# Minibinder variants against Bradyrhizobium Blr5450

Target, the Blr5450 protein: MPTIVTTSPRGGGPSATRFCSPYETTHDGPPMVTAKLRFLHSPDADPLEAFSPSGPFGILVMAIVGPADGPGQESFDFMLCTPDWFSSNMEDDLTIGRHHVFVKQYDYPRLQAFVEAYCAECSGTSWKEVAEKLSRLGKWEFEDYIS

Starting binder: MTPEEYEELAEEFFEEFKRDNPGVRDPYAAHRAFARAYHGLPPEVGDQMERFLRAARRVLKRKGLL

The predicted pose of the binder on its target:
Amino acid sequence: MPTIVTTSPRGGGPSATRFCSPYETTHDGPPMVTAKLRFLHSPDADPLEAFSPSGPFGILVMAIVGPADGPGQESFDFMLCTPDWFSSNMEDDLTIGRHHVFVKQYDYPRLQAFVEAYCAECSGTSWKEVAEKLSRLGKWEFEDYIS
Amino acid sequence: MTPEEYEELAEEFFEEFKRDNPGVRDPYAAHRAFARAYHGLPPEVGDQMERFLRAARRVLKRKGLL
């Protein structure tokens, strides 16, 4: 029997063939939603544009992002830091470096342009899909909402 | 909303966060919770959330958490 080709009626779930089904919504789905950066904020540095570190640094940056063609916005947070700061501030000898943006020096215009370009590459058929793509850059404010 | 009203709102959210998260010491967790709490209000693009987040930062600094 073609058990390898059938998603079991109840088992495995439809995403048992995760690779072959992810594109079906792009053909007949609603118009694409694209991310747009509203502003950057940091609890560690305000105004963020004037932050002027004189050596290794690490600050939380909140990217406030919403749909380019609609209202609303959500937070996607990352640690902006130098590699030396990260090494000196690791809580464990081994850690996953998720949601970190590493820089050699602080440069606000470059940071803003980077996040803007990242947002411009994040499109999907719904805001949820877009936000999941943005979560590769920063911790989405609803990432752990399900739990 | 005035800056003072944003700070009063931020203080109210902080007290709620503290009740709901009594063991949390991470100031970034508290600051992120402000962003989530603001989401429940009708948002304007940009300006109002930024003002709220700045007020939240000032509240946390005043409380010695930042």

All structures and binding effects described here are computed predictions, not experimental measurements.

## L66N

The binder's last residue, Leu66, lies in a loop against target Pro43. Changing it to asparagine gives a large predicted loss, and the candidate cannot be placed reliably on the target. The proline ring probably needs a nonpolar partner.

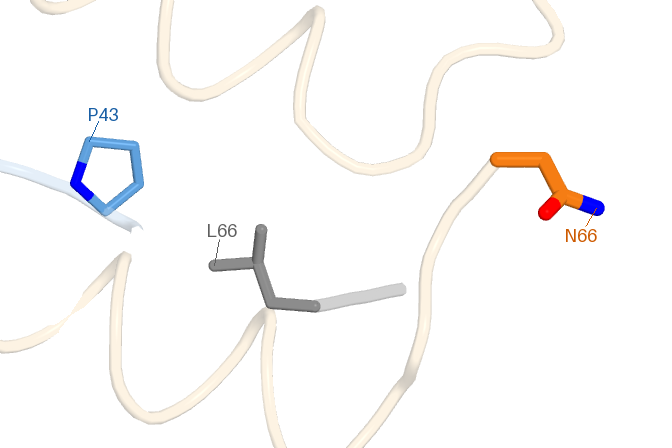
L66N overlaid on the earlier pose near target Pro43, with the old side chain gray, the new one orange and target residues blue. These views use one predicted model apiece and draw its polar contacts as dashes; a bond that most other predictions lack is treated as absent in the text.

## Y28R

Tyr28, in binder helix 2, touches target Pro43, Asp44 and Leu60 and hydrogen bonds to Asp44. Arginine here is predicted to diminish binding sharply. No dependable binding mode emerges, suggesting that a positive charge cannot stand in for the ring and its hydroxyl.

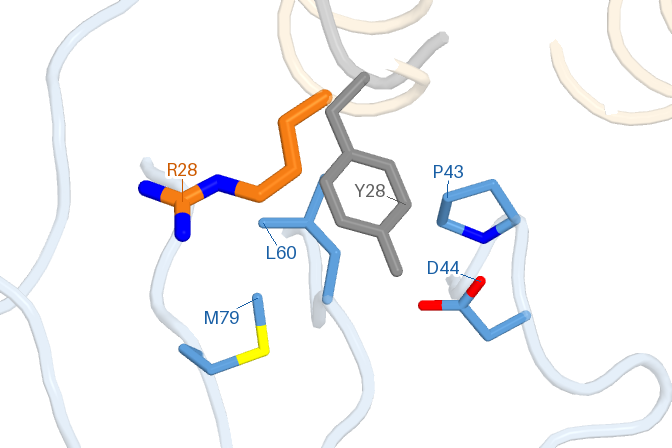
Y28R overlaid on the earlier pose, with target Pro43, Asp44, Leu60 and Met79.

## R32D/R36W

In binder helix 2, Arg32 contacts target Asp77 and Arg36 contacts target Glu141. With aspartate and tryptophan in their places, the modelled interaction gets much weaker. The complex is uncertain, but removing positive charges and adding a negative one plausibly suits this acidic patch poorly.

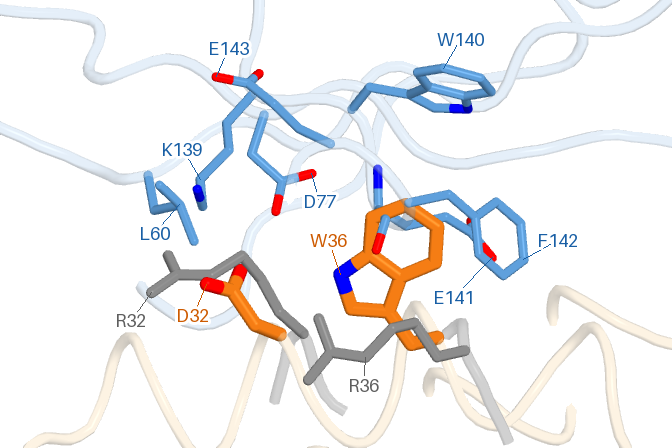
R32D/R36W overlaid on the earlier pose, with target residues including Asp77 and Glu141.

## H39K/M49L

Binder His39, in helix 2, rests against target Phe142, while Met49, in helix 3, meets target Phe39, Ile64 and Gln73. The double mutation is expected to enhance affinity and becomes the working design. Lys39 forms salt bridges with target Glu74 and Glu141. Leu49 keeps the Phe39 and Gln73 contacts, though it and binder Leu53 no longer reach Ile64. Charge pairing is a likely explanation, but neither mutation is tested alone.

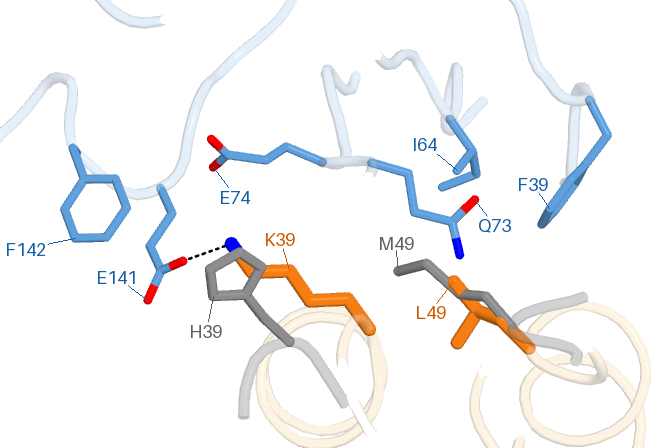
H39K/M49L with target Phe39, Ile64, Gln73, Glu74, Glu141 and Phe142.

## R32N/L49I

Binder Arg32 now has a salt bridge to target Asp77, and Leu49 lies against target Phe39 and Gln73. Substituting asparagine and isoleucine is expected to hurt badly. The binder's placement becomes unclear, possibly because asparagine lacks the charge or because isoleucine's branching fits poorly.

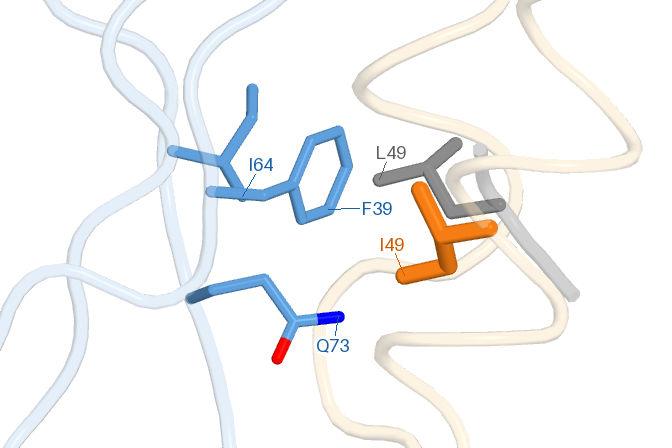
L49I with target Phe39, Ile64 and Gln73.

## E50I/R57Y

In binder helix 3, Glu50 touches target Phe39, while Arg57 touches target Pro43 and Asp46 and hydrogen bonds to the Pro43 backbone. This pair of mutations brings a large predicted loss, with no trustworthy model of the complex. Tyrosine may be unable to reproduce arginine's backbone bond, although Ile50 could also be responsible.

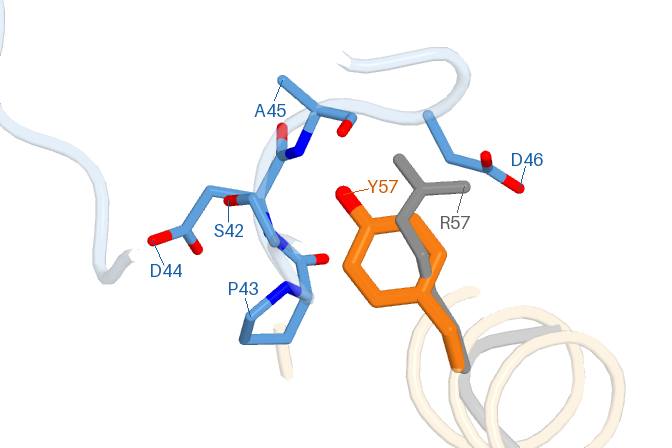
R57Y overlaid on the earlier pose, with target Ser42 through Asp46.

## Y28F/H31Y

Both binder residues make hydrogen bonds from helix 2: Tyr28 to target Asp44, and His31 to target His41. His31 also touches target Pro43 and Met62. Predicted binding falls steeply for this candidate, and its position on the target is unresolved. The missing hydroxyl at 28 and the larger ring at 31 may both contribute.

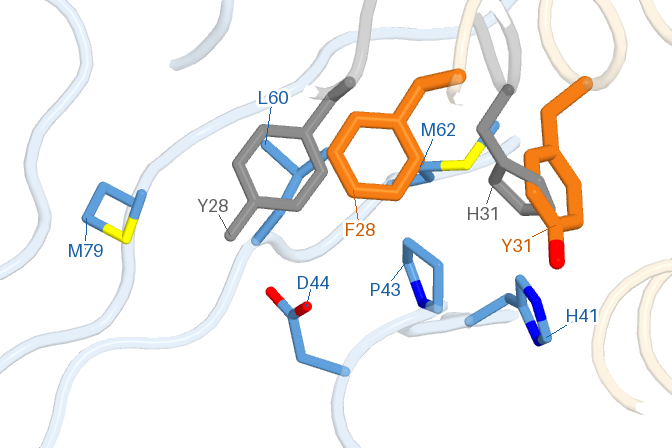
Y28F/H31Y with target residues including His41, Pro43, Asp44 and Met62.

## R32E/E50D

These mutations reverse the charge of binder Arg32, which pairs with target Asp77, and shorten binder Glu50, which meets target Phe39. They are expected to reduce affinity greatly. No reliable arrangement is found; repulsion between Glu32 and Asp77 is one possible cause.

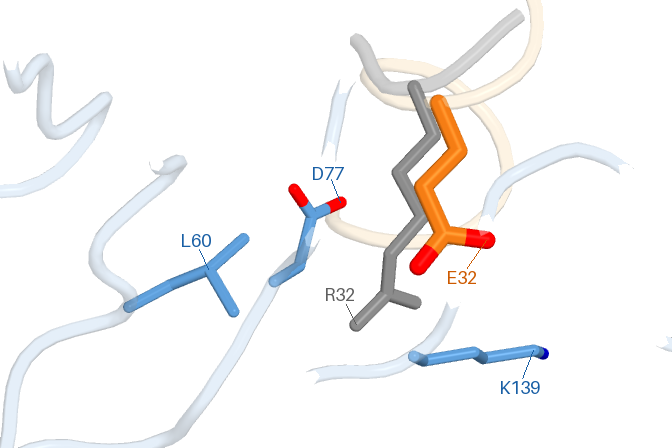
R32E with target Leu60, Asp77 and Lys139.

## Y6L

Tyr6 sits in binder helix 1 and has no consistent contact with the target. Leucine here is predicted to boost binding, so Y6L joins H39K/M49L in the working design. Leu6 also stays off the interface. Binder Lys39 gains a hydrogen bond to the target's Gln73 backbone, while binder Arg36 loses contact with target Glu141. The effect may be indirect, as the contacts do not clearly explain it.

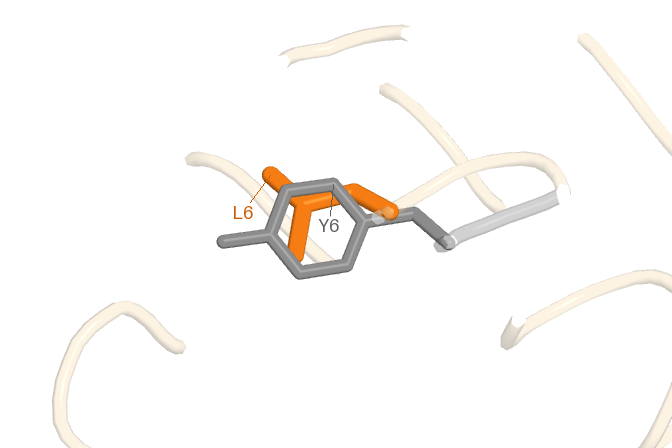
Y6L, with no target residue close enough to draw.

## Y28R/R32Y

Binder Tyr28 covers target Pro43, Asp44 and Leu60, and binder Arg32 pairs with target Asp77. Exchanging the two side chains makes the modelled interaction far weaker. Arg28 forms a salt bridge with Asp44 but gives up Pro43 and Leu60, while Tyr32 touches target Glu141 instead of Asp77. The new charge pair apparently cannot make up for what is lost.

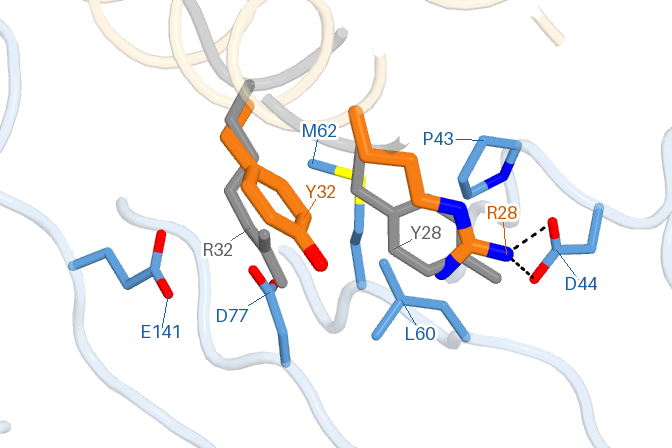
Y28R/R32Y with target residues including Pro43, Asp44, Leu60, Asp77 and Glu141.

## L49Q/E50L

Binder Leu49 and Glu50 both lean on target Phe39, and Leu49 also meets target Gln73. Glutamine and leucine at these positions produce a large predicted loss. Both still touch Phe39, Gln49 hydrogen bonds to Gln73, Leu50 reaches target His41, and binder Arg36 regains target Glu141. The binder also shifts, so the added contacts may come with a poorer overall fit.

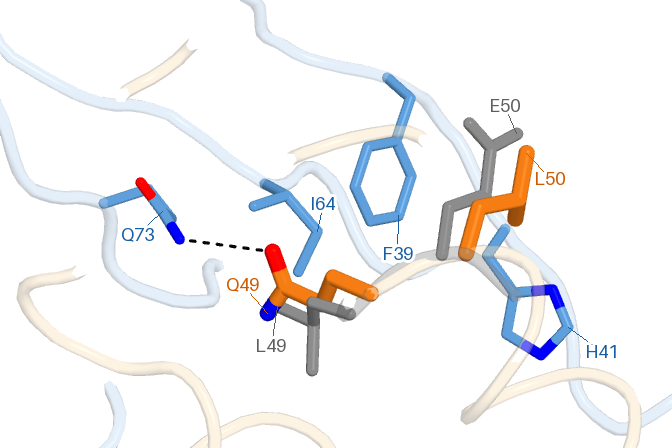
L49Q/E50L with target Phe39, His41, Ile64 and Gln73.

## L49W/L53H

Two leucines of binder helix 3 share target Phe39, with Leu49 also touching target Gln73 and Leu53 target His41. Replacing them with tryptophan and histidine is predicted to diminish binding severely. The candidate finds no well-defined placement, perhaps because of tryptophan's bulk or histidine's polarity.

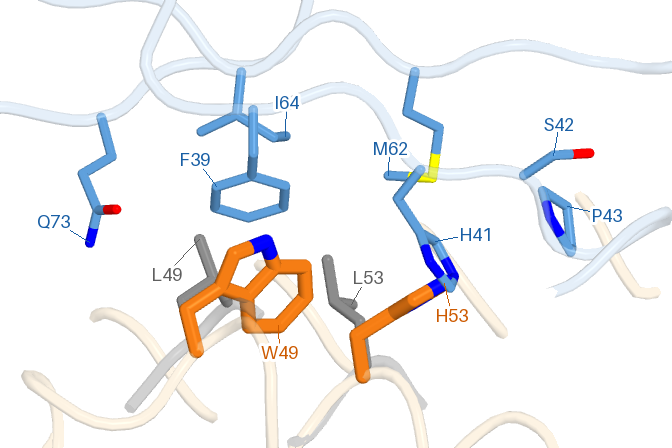
L49W/L53H overlaid on the earlier pose, with target residues including Phe39, His41, Ile64 and Gln73.

## H31Y

Binder His31 hydrogen bonds to target His41 and nestles among His41, Pro43 and Met62. Tyrosine, as the only change, is expected to hurt considerably. It keeps those contacts, but binder Lys39 loses its bond to the target's Gln73 backbone. The larger ring may disturb the binder's seating, though the contacts hardly explain so large a drop.

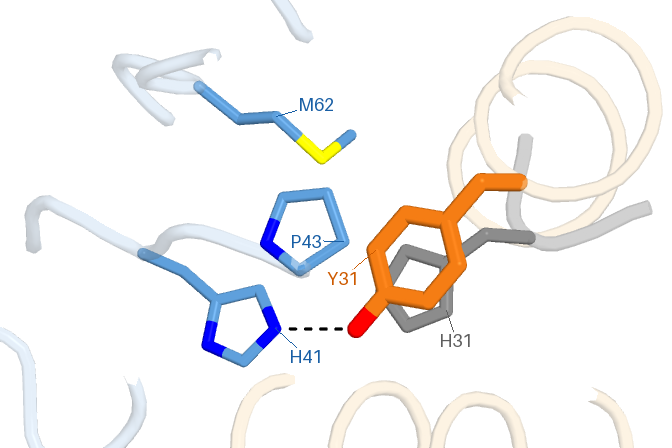
H31Y with target His41, Pro43 and Met62.

## K39R

Binder Lys39 bonds to the backbone of target Gln73 and forms a salt bridge with target Glu141. With arginine, the modelled interaction gets weaker. The salt bridge survives but the backbone bond does not, suggesting that the side chain's shape matters as well as its charge.

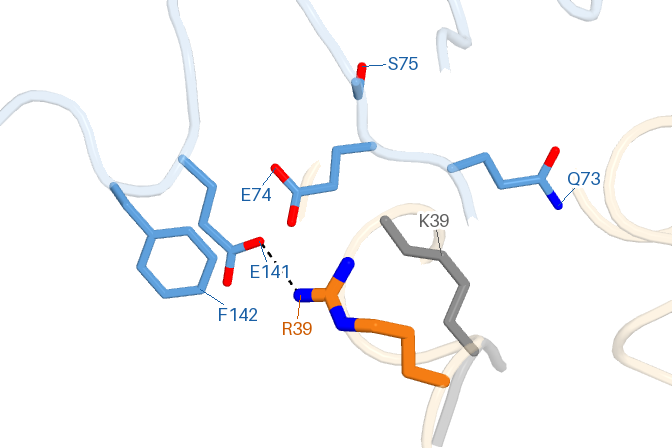
K39R with target Gln73, Glu74, Ser75, Glu141 and Phe142.

## H31Y/F34M

In binder helix 2, His31 faces target His41, Pro43 and Met62, whereas Phe34 has no lasting target contact. Mutating both gives a predicted loss, though a smaller one than H31Y alone. Tyr31 retains histidine's contacts, and Met34 stays off the interface. Binder Lys39 again loses its bond to target Gln73, while binder Leu49 gains target Ile64. Met34 seems to offset part of tyrosine's cost, possibly through the binder's internal packing.

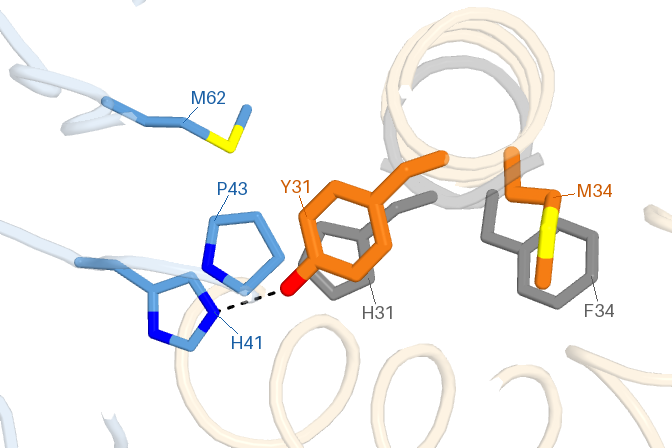
H31Y/F34M with target His41, Pro43 and Met62.

## H31Y/R57D

Binder His31 bonds to target His41, and binder Arg57 bonds to the target's Pro43 backbone beside Asp46. This candidate is expected to reduce affinity sharply, and no convincing complex forms in the model. H31Y is already costly alone, and Asp57 probably adds repulsion from Asp46.

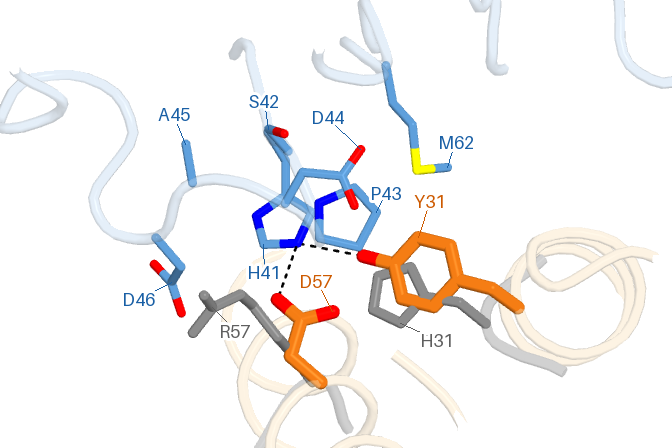
H31Y/R57D with target His41 through Asp46, and Met62.

## Y28N

Asparagine replaces binder Tyr28, which spans target Pro43, Asp44 and Leu60. The result is a large predicted loss. Asn28 touches only Leu60, and binder Arg32 stays against target Asp77 without its salt bridge. Asparagine appears too short to cover this surface and reach Asp44.

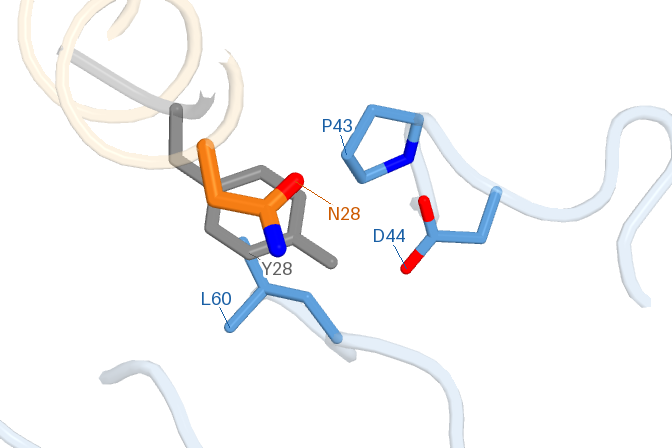
Y28N with target Pro43, Asp44 and Leu60.

## F34M/R54K

Binder Phe34 makes no regular target contact, while Arg54, in binder helix 3, forms a salt bridge with target Asp46. Together the mutations give a predicted gain, and both enter the working design. Lys54 keeps the salt bridge, Met34 remains off the interface, and binder Leu53 regains target Ile64. The H31Y/F34M result hints that Met34 contributes, but this candidate does not separate the two effects.

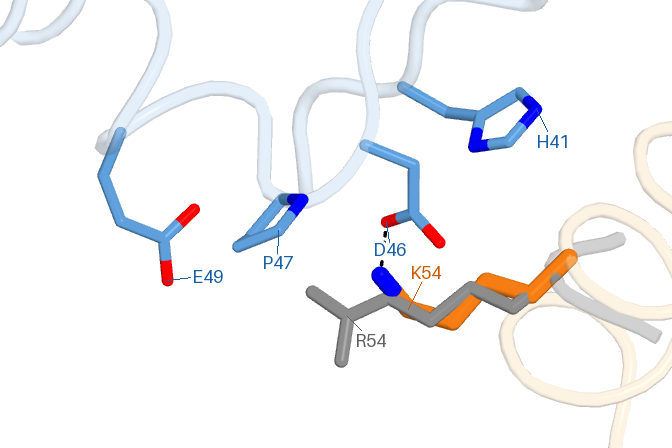
R54K with target His41, Asp46, Pro47 and Glu49.

## Y6L/F34M/H39K/M49L/R54K

The best design of the series carries these mutations. Its interface is modelled with confidence, and its predicted binding is far stronger than that of the starting binder.

Final binder: MTPEELEELAEEFFEEFKRDNPGVRDPYAAHRAMARAYKGLPPEVGDQLERFLKAARRVLKRKGLL

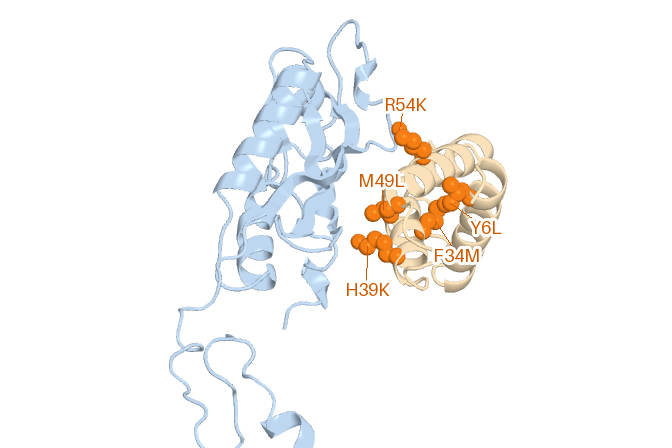
The final complex, with the target pale blue, the binder pale orange and side chains that differ from the start as orange spheres.

## What the predictions favor

Around target His41, Pro43 and Asp44, the predictions favor binder Tyr28 for its ring and hydrogen bond, a compact His31, and a nonpolar Leu66. Single mutations support each choice. Against target Phe39, they favor leucines at binder positions 49 and 53 with Glu50 alongside, although this evidence comes only from paired mutations.

The target's acidic loops appear to suit basic partners. Binder Lys39 links target Glu141 and the Gln73 backbone, Lys54 pairs with target Asp46, and Arg57 holds the target's Pro43 backbone. In the final model, binder Arg36 hydrogen bonds to target Tyr145 and the Glu141 backbone. The role of binder Arg32 is less certain: every candidate replacing it has a large predicted loss, but each carries another mutation, and Arg32 ends up near the like-charged target Lys139. Away from the interface, binder Leu6 is favored, and probably Met34.

The predictions argue against arginine or asparagine at binder position 28, tyrosine at 31, arginine at 39 and asparagine at 66. More tentatively, they disfavor acidic residues at 32 or 57, and bulky or polar replacements for the leucines at 49 and 53.